Side-chain changes in a minibinder against ribosomal protein uL11m

The target is the large ribosomal subunit protein uL11m from Sar, or possibly one domain of it.

Target sequence: MSVKGVVRLRVLAGKAAPSPAIGQALGPLGVNMMEFCKSFNDRTSQFTPGIPIPVQLTAMNDRTFTYATKTPPTTWFLKKAAQVSAGSELAGQKEVGSVTLRHVYEIAKVKQQDELLDYIELESLCKSIIGTARSMGLKVVDK

Starting minibinder sequence: SIKKTVMKNLIKVIKLVIEGIANGFTISPRILKKLIKIIVKFAKLVKKAEKSGSESYYENEFMDIEDDLDELELELRAEIEEQEEQ

Folding the sequences together gives this model.
């Protein structure tokens, strides 16, 4: 029993379906796309559909697979919280919207679930997310 | 484009490291090693995309780097914030 390959992709929560993008990633590994899509949609059923979820899939030579998911990108959370128009990029020089400290706290609680981030105290992670928000041009307000 | 977005984010993280060092903060070797690995991976990927003439064929790989940068930025800012409170 050995690893055939590892692939990384973003899949939308609750909306995994056989598609050219998934087929291109999974086809060479011999992974059953329908099986993956069904498992992923069931596993992500608690999330709002359409949330981009990073996936790392490991395919085995015996045609089985496992996968791990991470939480959505921090910038995605901040854009949704700020309700900023798609495609607006301000190199951190202008404010395009605002997020509340409550939003930051909730994002931090979610991001802390990631294995690589779980060593960071919640307060420190909040401060990091505030820094990222400001680099995007978002104003952080107390409410 | 995804390539340009990733380049912008990479430059942002590099600037954060440079500013942190200039302000006298210590950046852990683990974070610096991750950043170097990402820089090398990005450079190799850009070369592949140029050779093939198709940036869109490598979109997943660029997104993977973007995710790695998102994670690294959080770790880096947390490390800097810890030192600022001393």
């Amino acid at each position: 029993m050995s690893v055939k390959g590892v692939v990384r992709l973003r899949v939308l929560a609750g909306k995994a379906a056989p598609s050219p993008a998934i087929g291109q990633a999974l086809g060479p590994l011999g992974v059953n796309m329908m099986e993956f899509c069904k498992s992923f949609n069931d596993r992500t059923s608690q999330f709002t559909p359409g949330i981009p979820i990073p996936v790392q899939l490991t395919a085995m030579n015996d045609r089985t697979f496992t996968y791990a998911t991470k939480t959505p990108p921090t910038t995605w959370f901040l854009k949704k919280a700020a309700q900023v128009s798609a495609g607006s990029e301000l190199a951190g020089q202008k404010e395009v919207g605002s997020v509340t400290l409550r939003h930051v706290y909730e994002i931090a609680k979610v991001k802390q679930q990631d294995e690589l981030l779980d060593y960071i105290e919640l307060e420190s992670l909040c401060k990091s997310i505030i820094g990222t928000a400001r680099s995007m041009g978002l104003k952080v307000v107390d409410k | 484009s995804i390539k340009k977005t990733v380049m912008k984010n990479l430059i942002k993280v590099i600037k954060l490291v440079i500013e942190g060092i200039a302000n006298g903060f210590t950046i852990s070797p683990r974070i610096l090693k991750k950043l170097i690995k990402i820089i090398v991976k990005f450079a190799k990927l850009v070369k592949k995309a140029e050779k093939s003439g198709s940036e869109s064929y490598y979109e997943n790989e660029f997104m993977d780097i973007e995710d790695d940068l998102d994670e690294l930025e959080l770790e880096l800012r947390a490390e800097i914030e810890e030192q600022e409170e001393q």

All structures and effects described here come from computation, and none was measured in an experiment.

The first variant changes the starting binder by N9→Y/D64→Q, and predicted affinity increases. In the binder's first helix, N9 has no stable contact, while the tyrosine just grazes target T75. In the third helix, D64 forms a salt bridge with target R8. Glutamine gives up that charge pair but still lies against R8 and adds hydrogen bonds involving the backbone, which may more than repay the loss. Neither change can be credited alone. Both are kept, and this variant becomes the incumbent, the best design so far and the one to which new changes are applied.

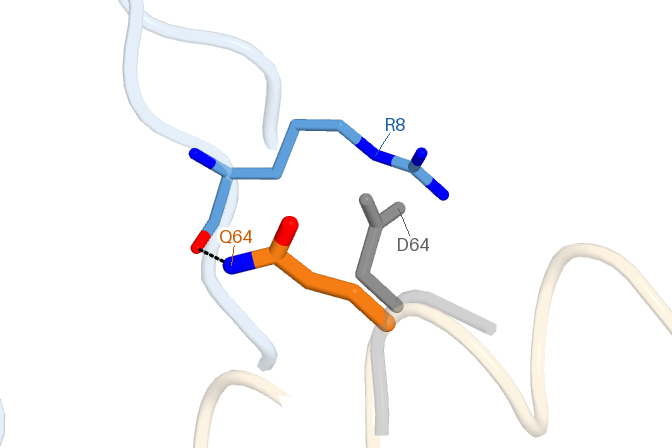
Binder D64→Q beside target R8, with the old side chain in gray, the new one in orange and the target residue in blue. In every panel, a dashed line is a polar contact in that particular model; a bond that most other predictions lack is treated as absent in the text.

D70→Q/R77→T, both in the third helix, is predicted to be severely damaging. In the incumbent, D70 nestles against target P73 and T74, hydrogen bonding to the T74 side chain and the backbone of T74 and T75. Binder R77 lies along target S128, G131 and T132. The variant cannot be placed reliably on the target, so its contacts are unknown. Aspartate often suits the exposed backbone amides at the start of a helix, as here, but either change could be responsible. The incumbent stays.

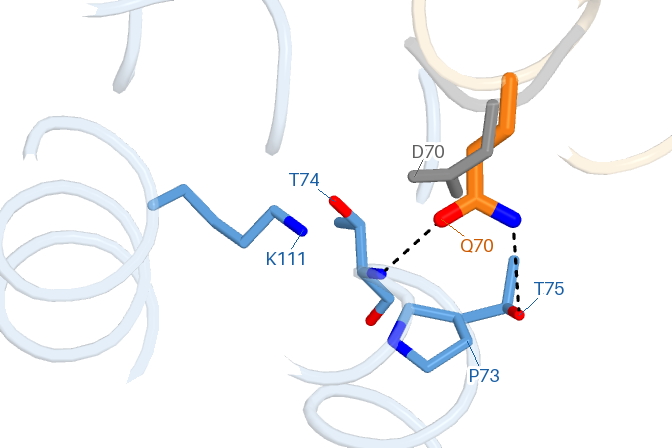
Binder D70→Q with target P73, T74, T75 and K111.

With E75→Y, predicted affinity decreases sharply. This third-helix glutamate touches target Y119 and hydrogen bonds to it. The tyrosine instead bonds to the backbone of target L116 and rests against L116, L117 and Y119. That looks attractive locally, but binder R30, E71 and L74 lose contacts with target Y119, L117 and T74, respectively. The bulky ring may fit against this loop only by displacing its neighbors, and it is not kept.

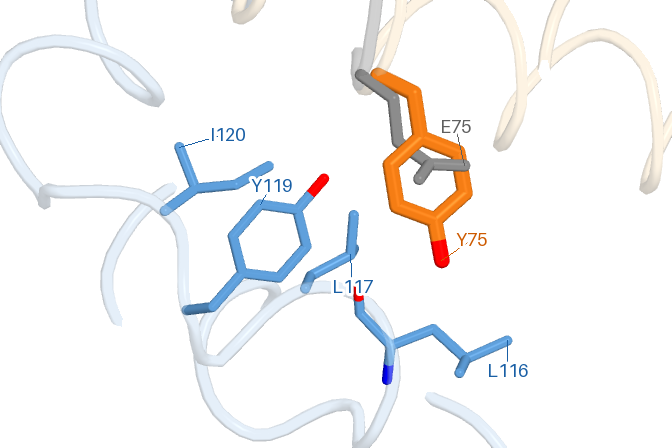
Binder E75→Y beside target L116, L117, Y119 and I120.

L74→P makes the design far less likely to bind, by the model. The leucine reaches from the third helix into a largely hydrophobic patch formed by target T74, L117, L125, S128 and I129, and its backbone hydrogen bonds to S128. Proline retains only the L117 and L125 contacts, and hydrogen bonds rearrange elsewhere. It probably fills the patch poorly and, lacking a backbone amide hydrogen, may also distort the helix. Leucine remains.

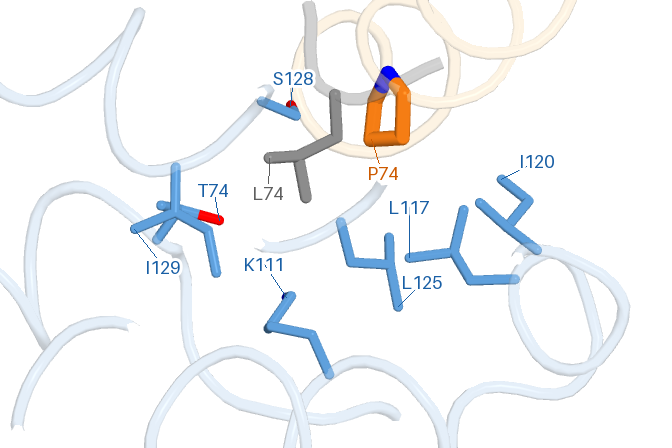
Binder L74→P among target T74, L117, L125, S128 and I129.

D70→Y is predicted to diminish binding greatly. No trustworthy arrangement of the complex emerges, so the tyrosine's contacts cannot be described. Because this change comes alone, it shows that replacing D70 can be enough to upset the modelled interface. The likely reason is that a large, neutral ring cannot reproduce the close hydrogen bonds of a short carboxylate to target T74 and T75. The incumbent keeps its aspartate.

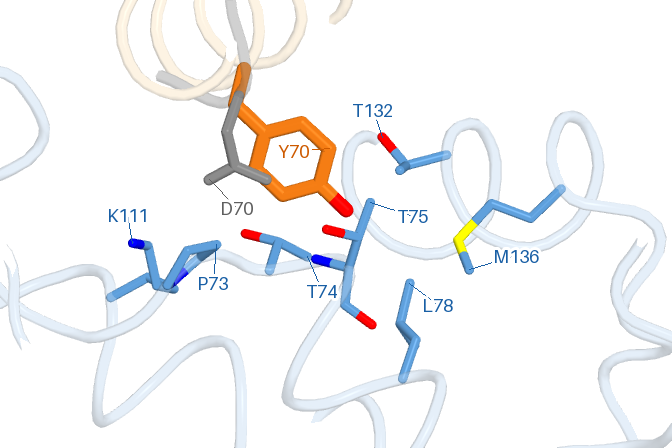
Binder D70→Y with nearby target residues, including P73, T74, T75 and K111.

Predicted affinity decreases with K12→S, in the first helix. The lysine touches target S135 and hydrogen bonds to it, whereas serine makes no lasting contact. Binder D70 and L74 also lose some of their contacts. Serine can form hydrogen bonds, but it seems too short to reach the target from here, and the change is dropped.

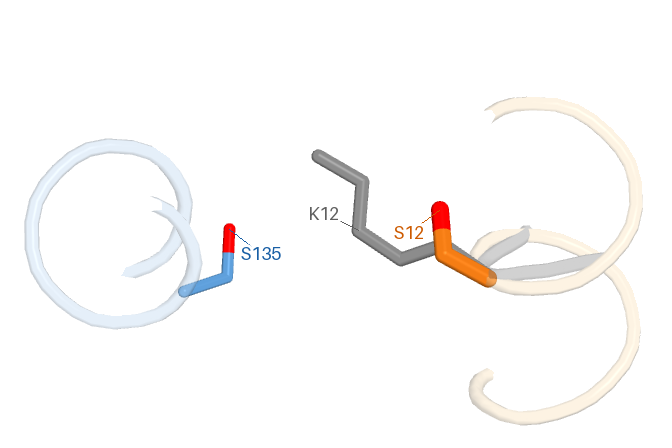
Binder K12→S opposite target S135.

The pair D67→G/L74→M is predicted to be highly damaging. It removes the aspartate that pairs with target R10 and replaces the leucine in the hydrophobic patch, and the resulting complex is too uncertain to read. Glycine tends to destabilize helices, while methionine is more flexible than leucine and differently shaped. Either could contribute, and neither is carried forward.

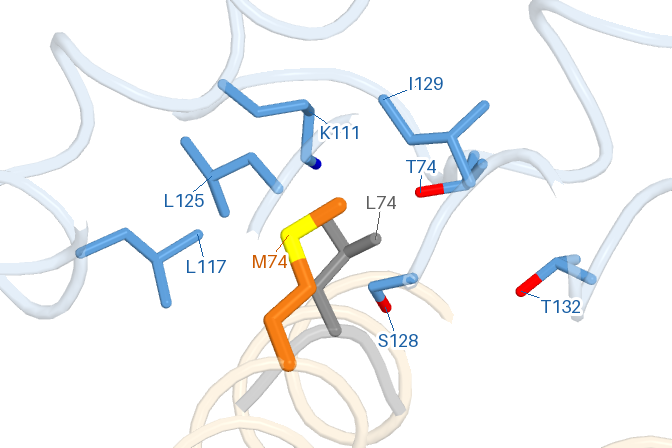
Binder L74→M with target residues including L117, L125, S128 and I129.

For Y57→S/D68→N, both in the third helix, predicted affinity decreases steeply. Binder Y57 leans on target Q24 and binder D68 forms a salt bridge with target R8, but neither replacement holds a contact. Binder N60 and Q64 also lose hydrogen bonds to R8. Asparagine is close to aspartate in size, so the missing charge is a plausible cause, although the missing ring cannot be excluded. The incumbent is unchanged.

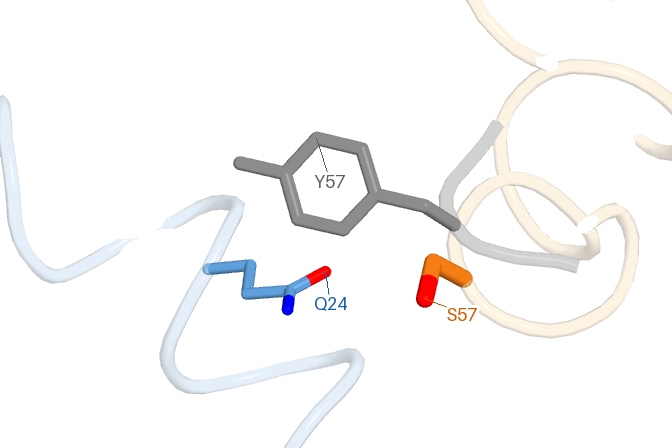
Binder Y57→S near target Q24.

M63→F is predicted to be tolerated, with binding about the same. Both side chains extend from the third helix to lie against target R10. Binder N60 gains a hydrogen bond to the R10 backbone, while binder L74 and A78 lose touch with target T74 and S124, respectively. The position appears to accept another nonpolar shape, but with no clear benefit the methionine stays.

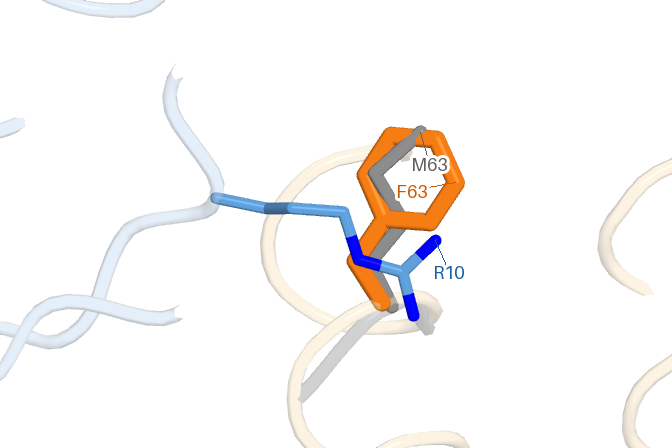
Binder M63→F alongside target R10.

Q64→R/E71→K leaves the design much less likely to bind, by the model. The arginine still touches target R8, but it loses glutamine's hydrogen bonds and sets one positive charge beside another. Further along the third helix, the lysine keeps the contacts of E71 with target L116 and L117 but forfeits the salt bridge to target K70. Adding positive charge opposite these basic residues is probably unfavorable, though the share of each change is unknown. Both are discarded.

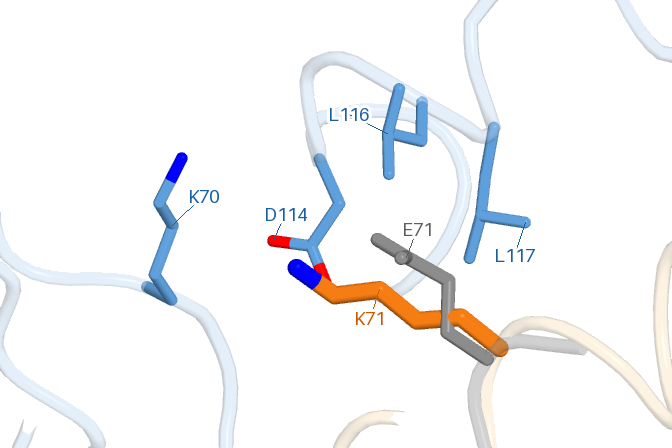
Binder E71→K with target K70, D114, L116 and L117.

E66→H is predicted to diminish binding. The third-helix glutamate forms a salt bridge with target R10, whereas histidine only brushes target R10 and T75. Histidine is mostly uncharged at neutral pH, so the lost charge pair is the simplest explanation. E66 is retained.

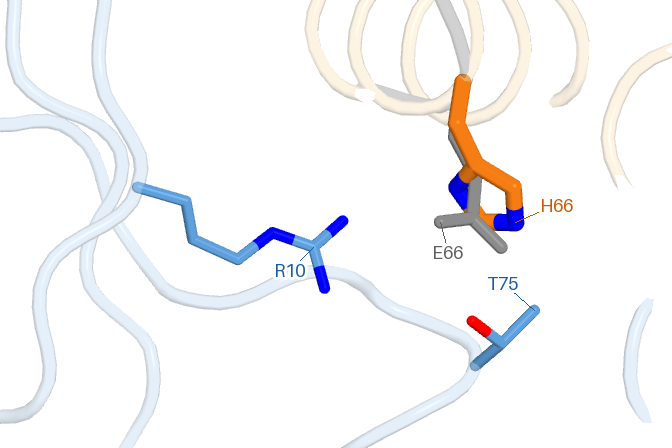
Binder E66→H near target R10 and T75.

D68→E/E71→Q brings a large decrease in predicted affinity. Glutamate preserves the charge of binder D68, yet it fails to keep the salt bridge to target R8. Glutamine at binder position 71 stays against target L116 and L117 without pairing with K70. Binder N60 and Q64 also lose contacts along the target strand carrying R8 and L9. The two effects are not separated here, but a salt bridge can evidently depend on side-chain length as well as charge. The incumbent stands.

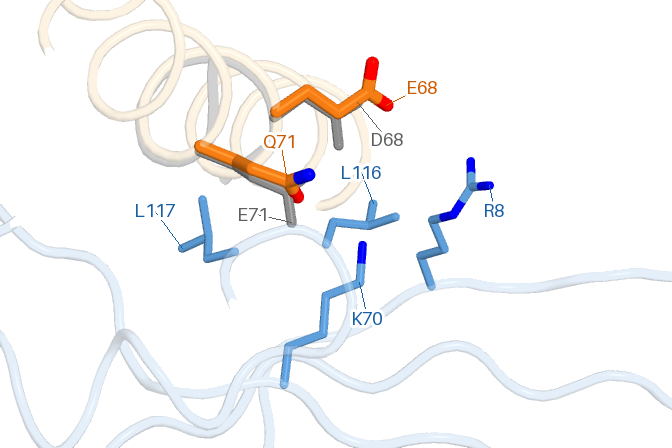
Binder D68→E/E71→Q with target R8, K70, L116 and L117.

K8→F leaves predicted affinity essentially unchanged. Neither lysine nor phenylalanine makes a persistent target contact from this position in the binder's first helix. A hydrophobic ring presumably offers little when it has no surface to cover, and it is not adopted.

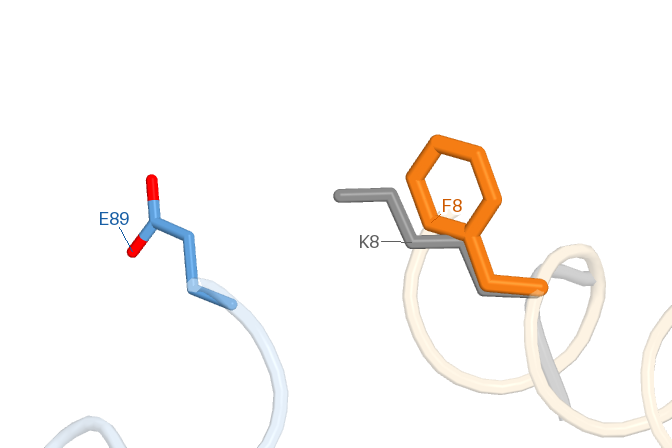
Binder K8→F shown with target E89.

D68→V/A78→T is predicted to be strongly damaging. Valine cannot form the salt bridge to target R8. Toward the end of the third helix, A78 touches target I120 and S124, while threonine keeps I120 and adds hydrogen bonds to target S128. Binder N60 loses its hold on target R8 and L9, and binder Y57 leaves target Q24. The threonine may share the blame, but replacing D68 again coincides with a loosening along this strand. Neither change is kept.

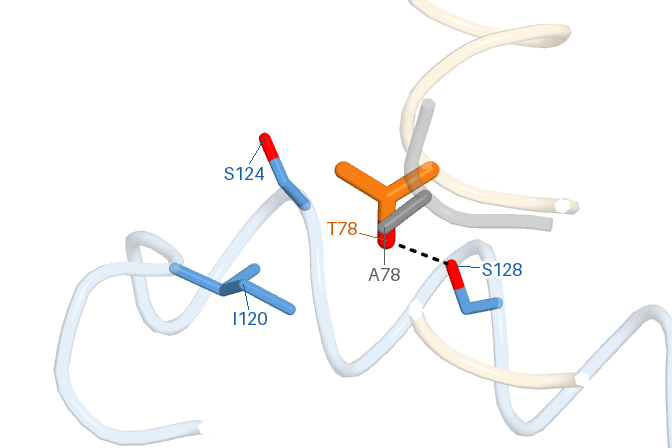
Binder A78→T beside target I120, S124 and S128.

E73→N is predicted to boost binding. The third-helix glutamate presses against target T132 and hydrogen bonds to it, and asparagine keeps just the hydrogen bond. Binder K12 shifts its bond from the side chain of target S135 to the backbone, and binder L74 loses contact with target I129. These contacts do not readily explain the gain, although a short, neutral amide may cost less to remove from water than a carboxylate with no charged partner. This variant becomes the incumbent.

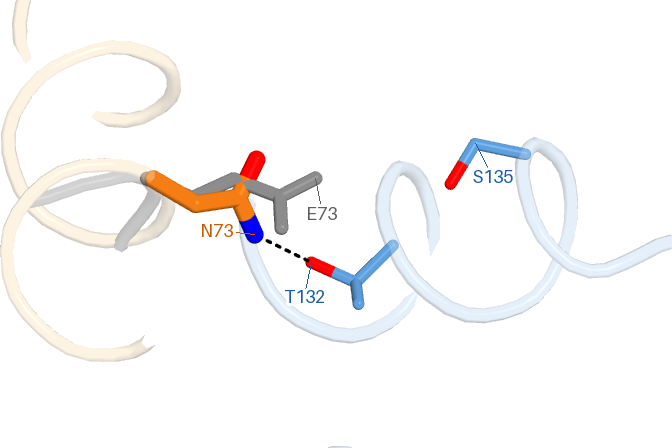
Binder E73→N next to target T132 and S135.

With Y9→T/R30→V, the design is less likely to bind, by the model. In the incumbent, Y9 now rests on target T75, and R30 reaches from the second helix to hydrogen bond with target Y119. Neither replacement keeps a contact, and binder E71 parts from target L116. Shorter reach at either position could account for the result, and both changes are dropped.

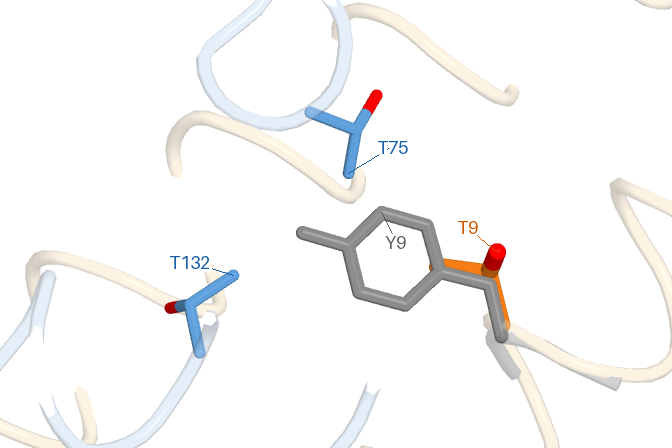
Binder Y9→T with target T75 and T132.

K12→I/E75→Q is predicted to be advantageous. Isoleucine trades lysine's hydrogen bond to the backbone of target S135 for close contact with S135 and M136, a plausible fit for a nonpolar side chain larger than serine. Glutamine leaves target Y119 and hydrogen bonds to the backbone of target L116, as tyrosine does here but without its bulk. Binder M63, E66 and R77 gain contacts, while binder R30, Y57 and L74 lose some. The bonds to Y119 thus appear dispensable, although the benefit cannot be assigned to either change alone. Both enter the new incumbent.

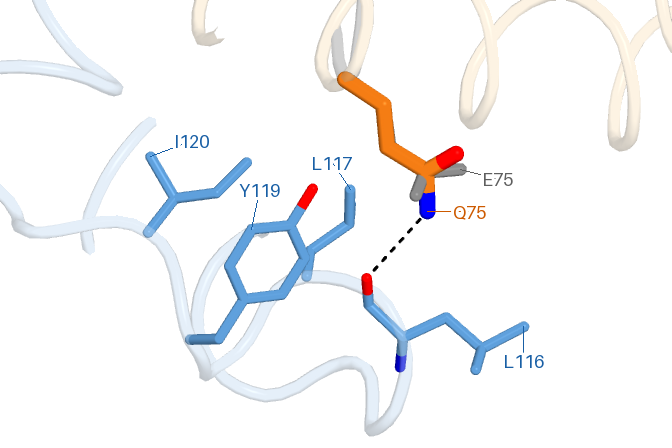
Binder E75→Q beside target L116, L117, Y119 and I120.

Predicted affinity holds about level with M63→L/E71→Q. Like methionine, the leucine lies against target R10 and bonds to it through the backbone. The glutamine stays on target L116 but gives up the salt bridge to target K70. That bridge therefore seems inessential, which points toward D68→E as the main problem in D68→E/E71→Q, though the surrounding sequences differ. The incumbent is retained.

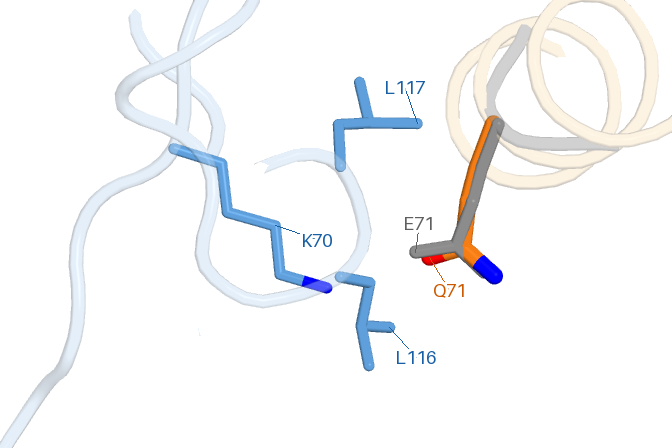
Binder E71→Q with target K70, L116 and L117.

Y57→F is predicted to be tolerated, with no clear gain or loss. The incumbent's tyrosine only skims target Q24, and phenylalanine does the same. The hydroxyl group appears to contribute little, and the change is not taken up.

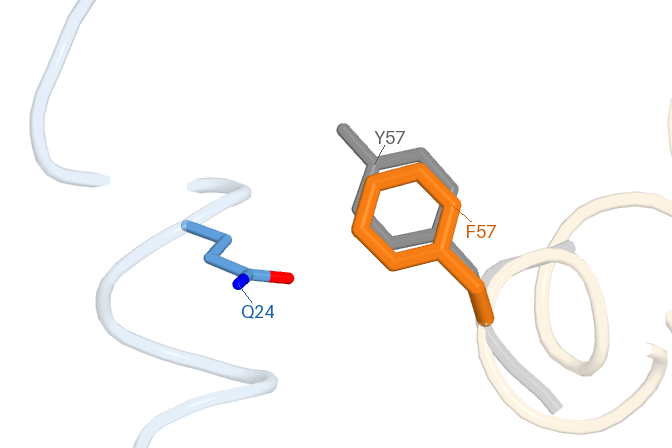
Binder Y57→F near target Q24.

The best design overall carries N9→Y/K12→I/D64→Q/E73→N/E75→Q. Its predicted affinity is far higher than that of the starting binder, and its interface is modelled with confidence.

Final sequence: SIKKTVMKYLIIVIKLVIEGIANGFTISPRILKKLIKIIVKFAKLVKKAEKSGSESYYENEFMQIEDDLDELNLQLRAEIEEQEEQ

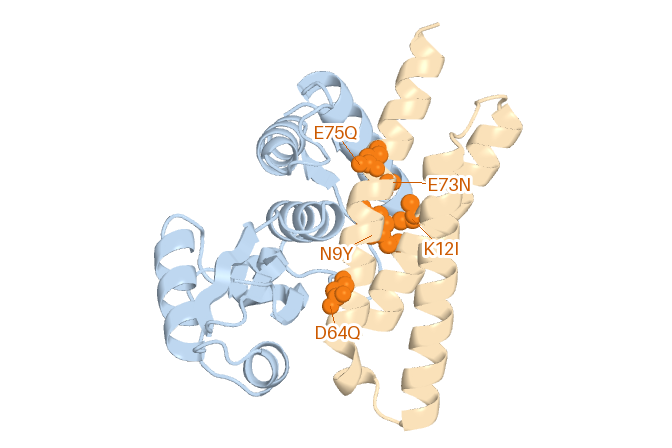
The whole final complex, with the target in pale blue, the binder in pale orange and the side chains that differ from the start as orange spheres.

Against this target, the predictions favor an interface carried by the binder's third helix, with acidic side chains facing the target's basic ones. Binder E66 and D67 pair with target R10, and binder D68 with target R8. Binder D70 hydrogen bonds to target T74 and pairs with target K111. Aspartate is preferred at binder positions 68 and 70, although the evidence for 68 comes only from paired changes. Beside these polar contacts, leucine at binder position 74 fills the patch around target L117 and L125.

Around that core, the predictions favor neutral amides: binder N73 at target T132 and, with less certain individual credit, binder Q64 and Q75 at the backbone of target R8 and L116. The first helix appears to benefit from side chains large enough to reach across, with binder Y9 on target T75 and binder I12 on target S135 and M136. There is some freedom in the binder as well, since position 63 accepts other large nonpolar residues, 57 accepts phenylalanine, and 71 can apparently be glutamine.

The changes to avoid in the binder, by these predictions, are proline at 74, a bulky ring at 70 or 75, a very short side chain at 12, and loss of the acids facing target R8 and R10. Paired changes also caution against glycine within the third helix and against new positive charges near target R8 and K70.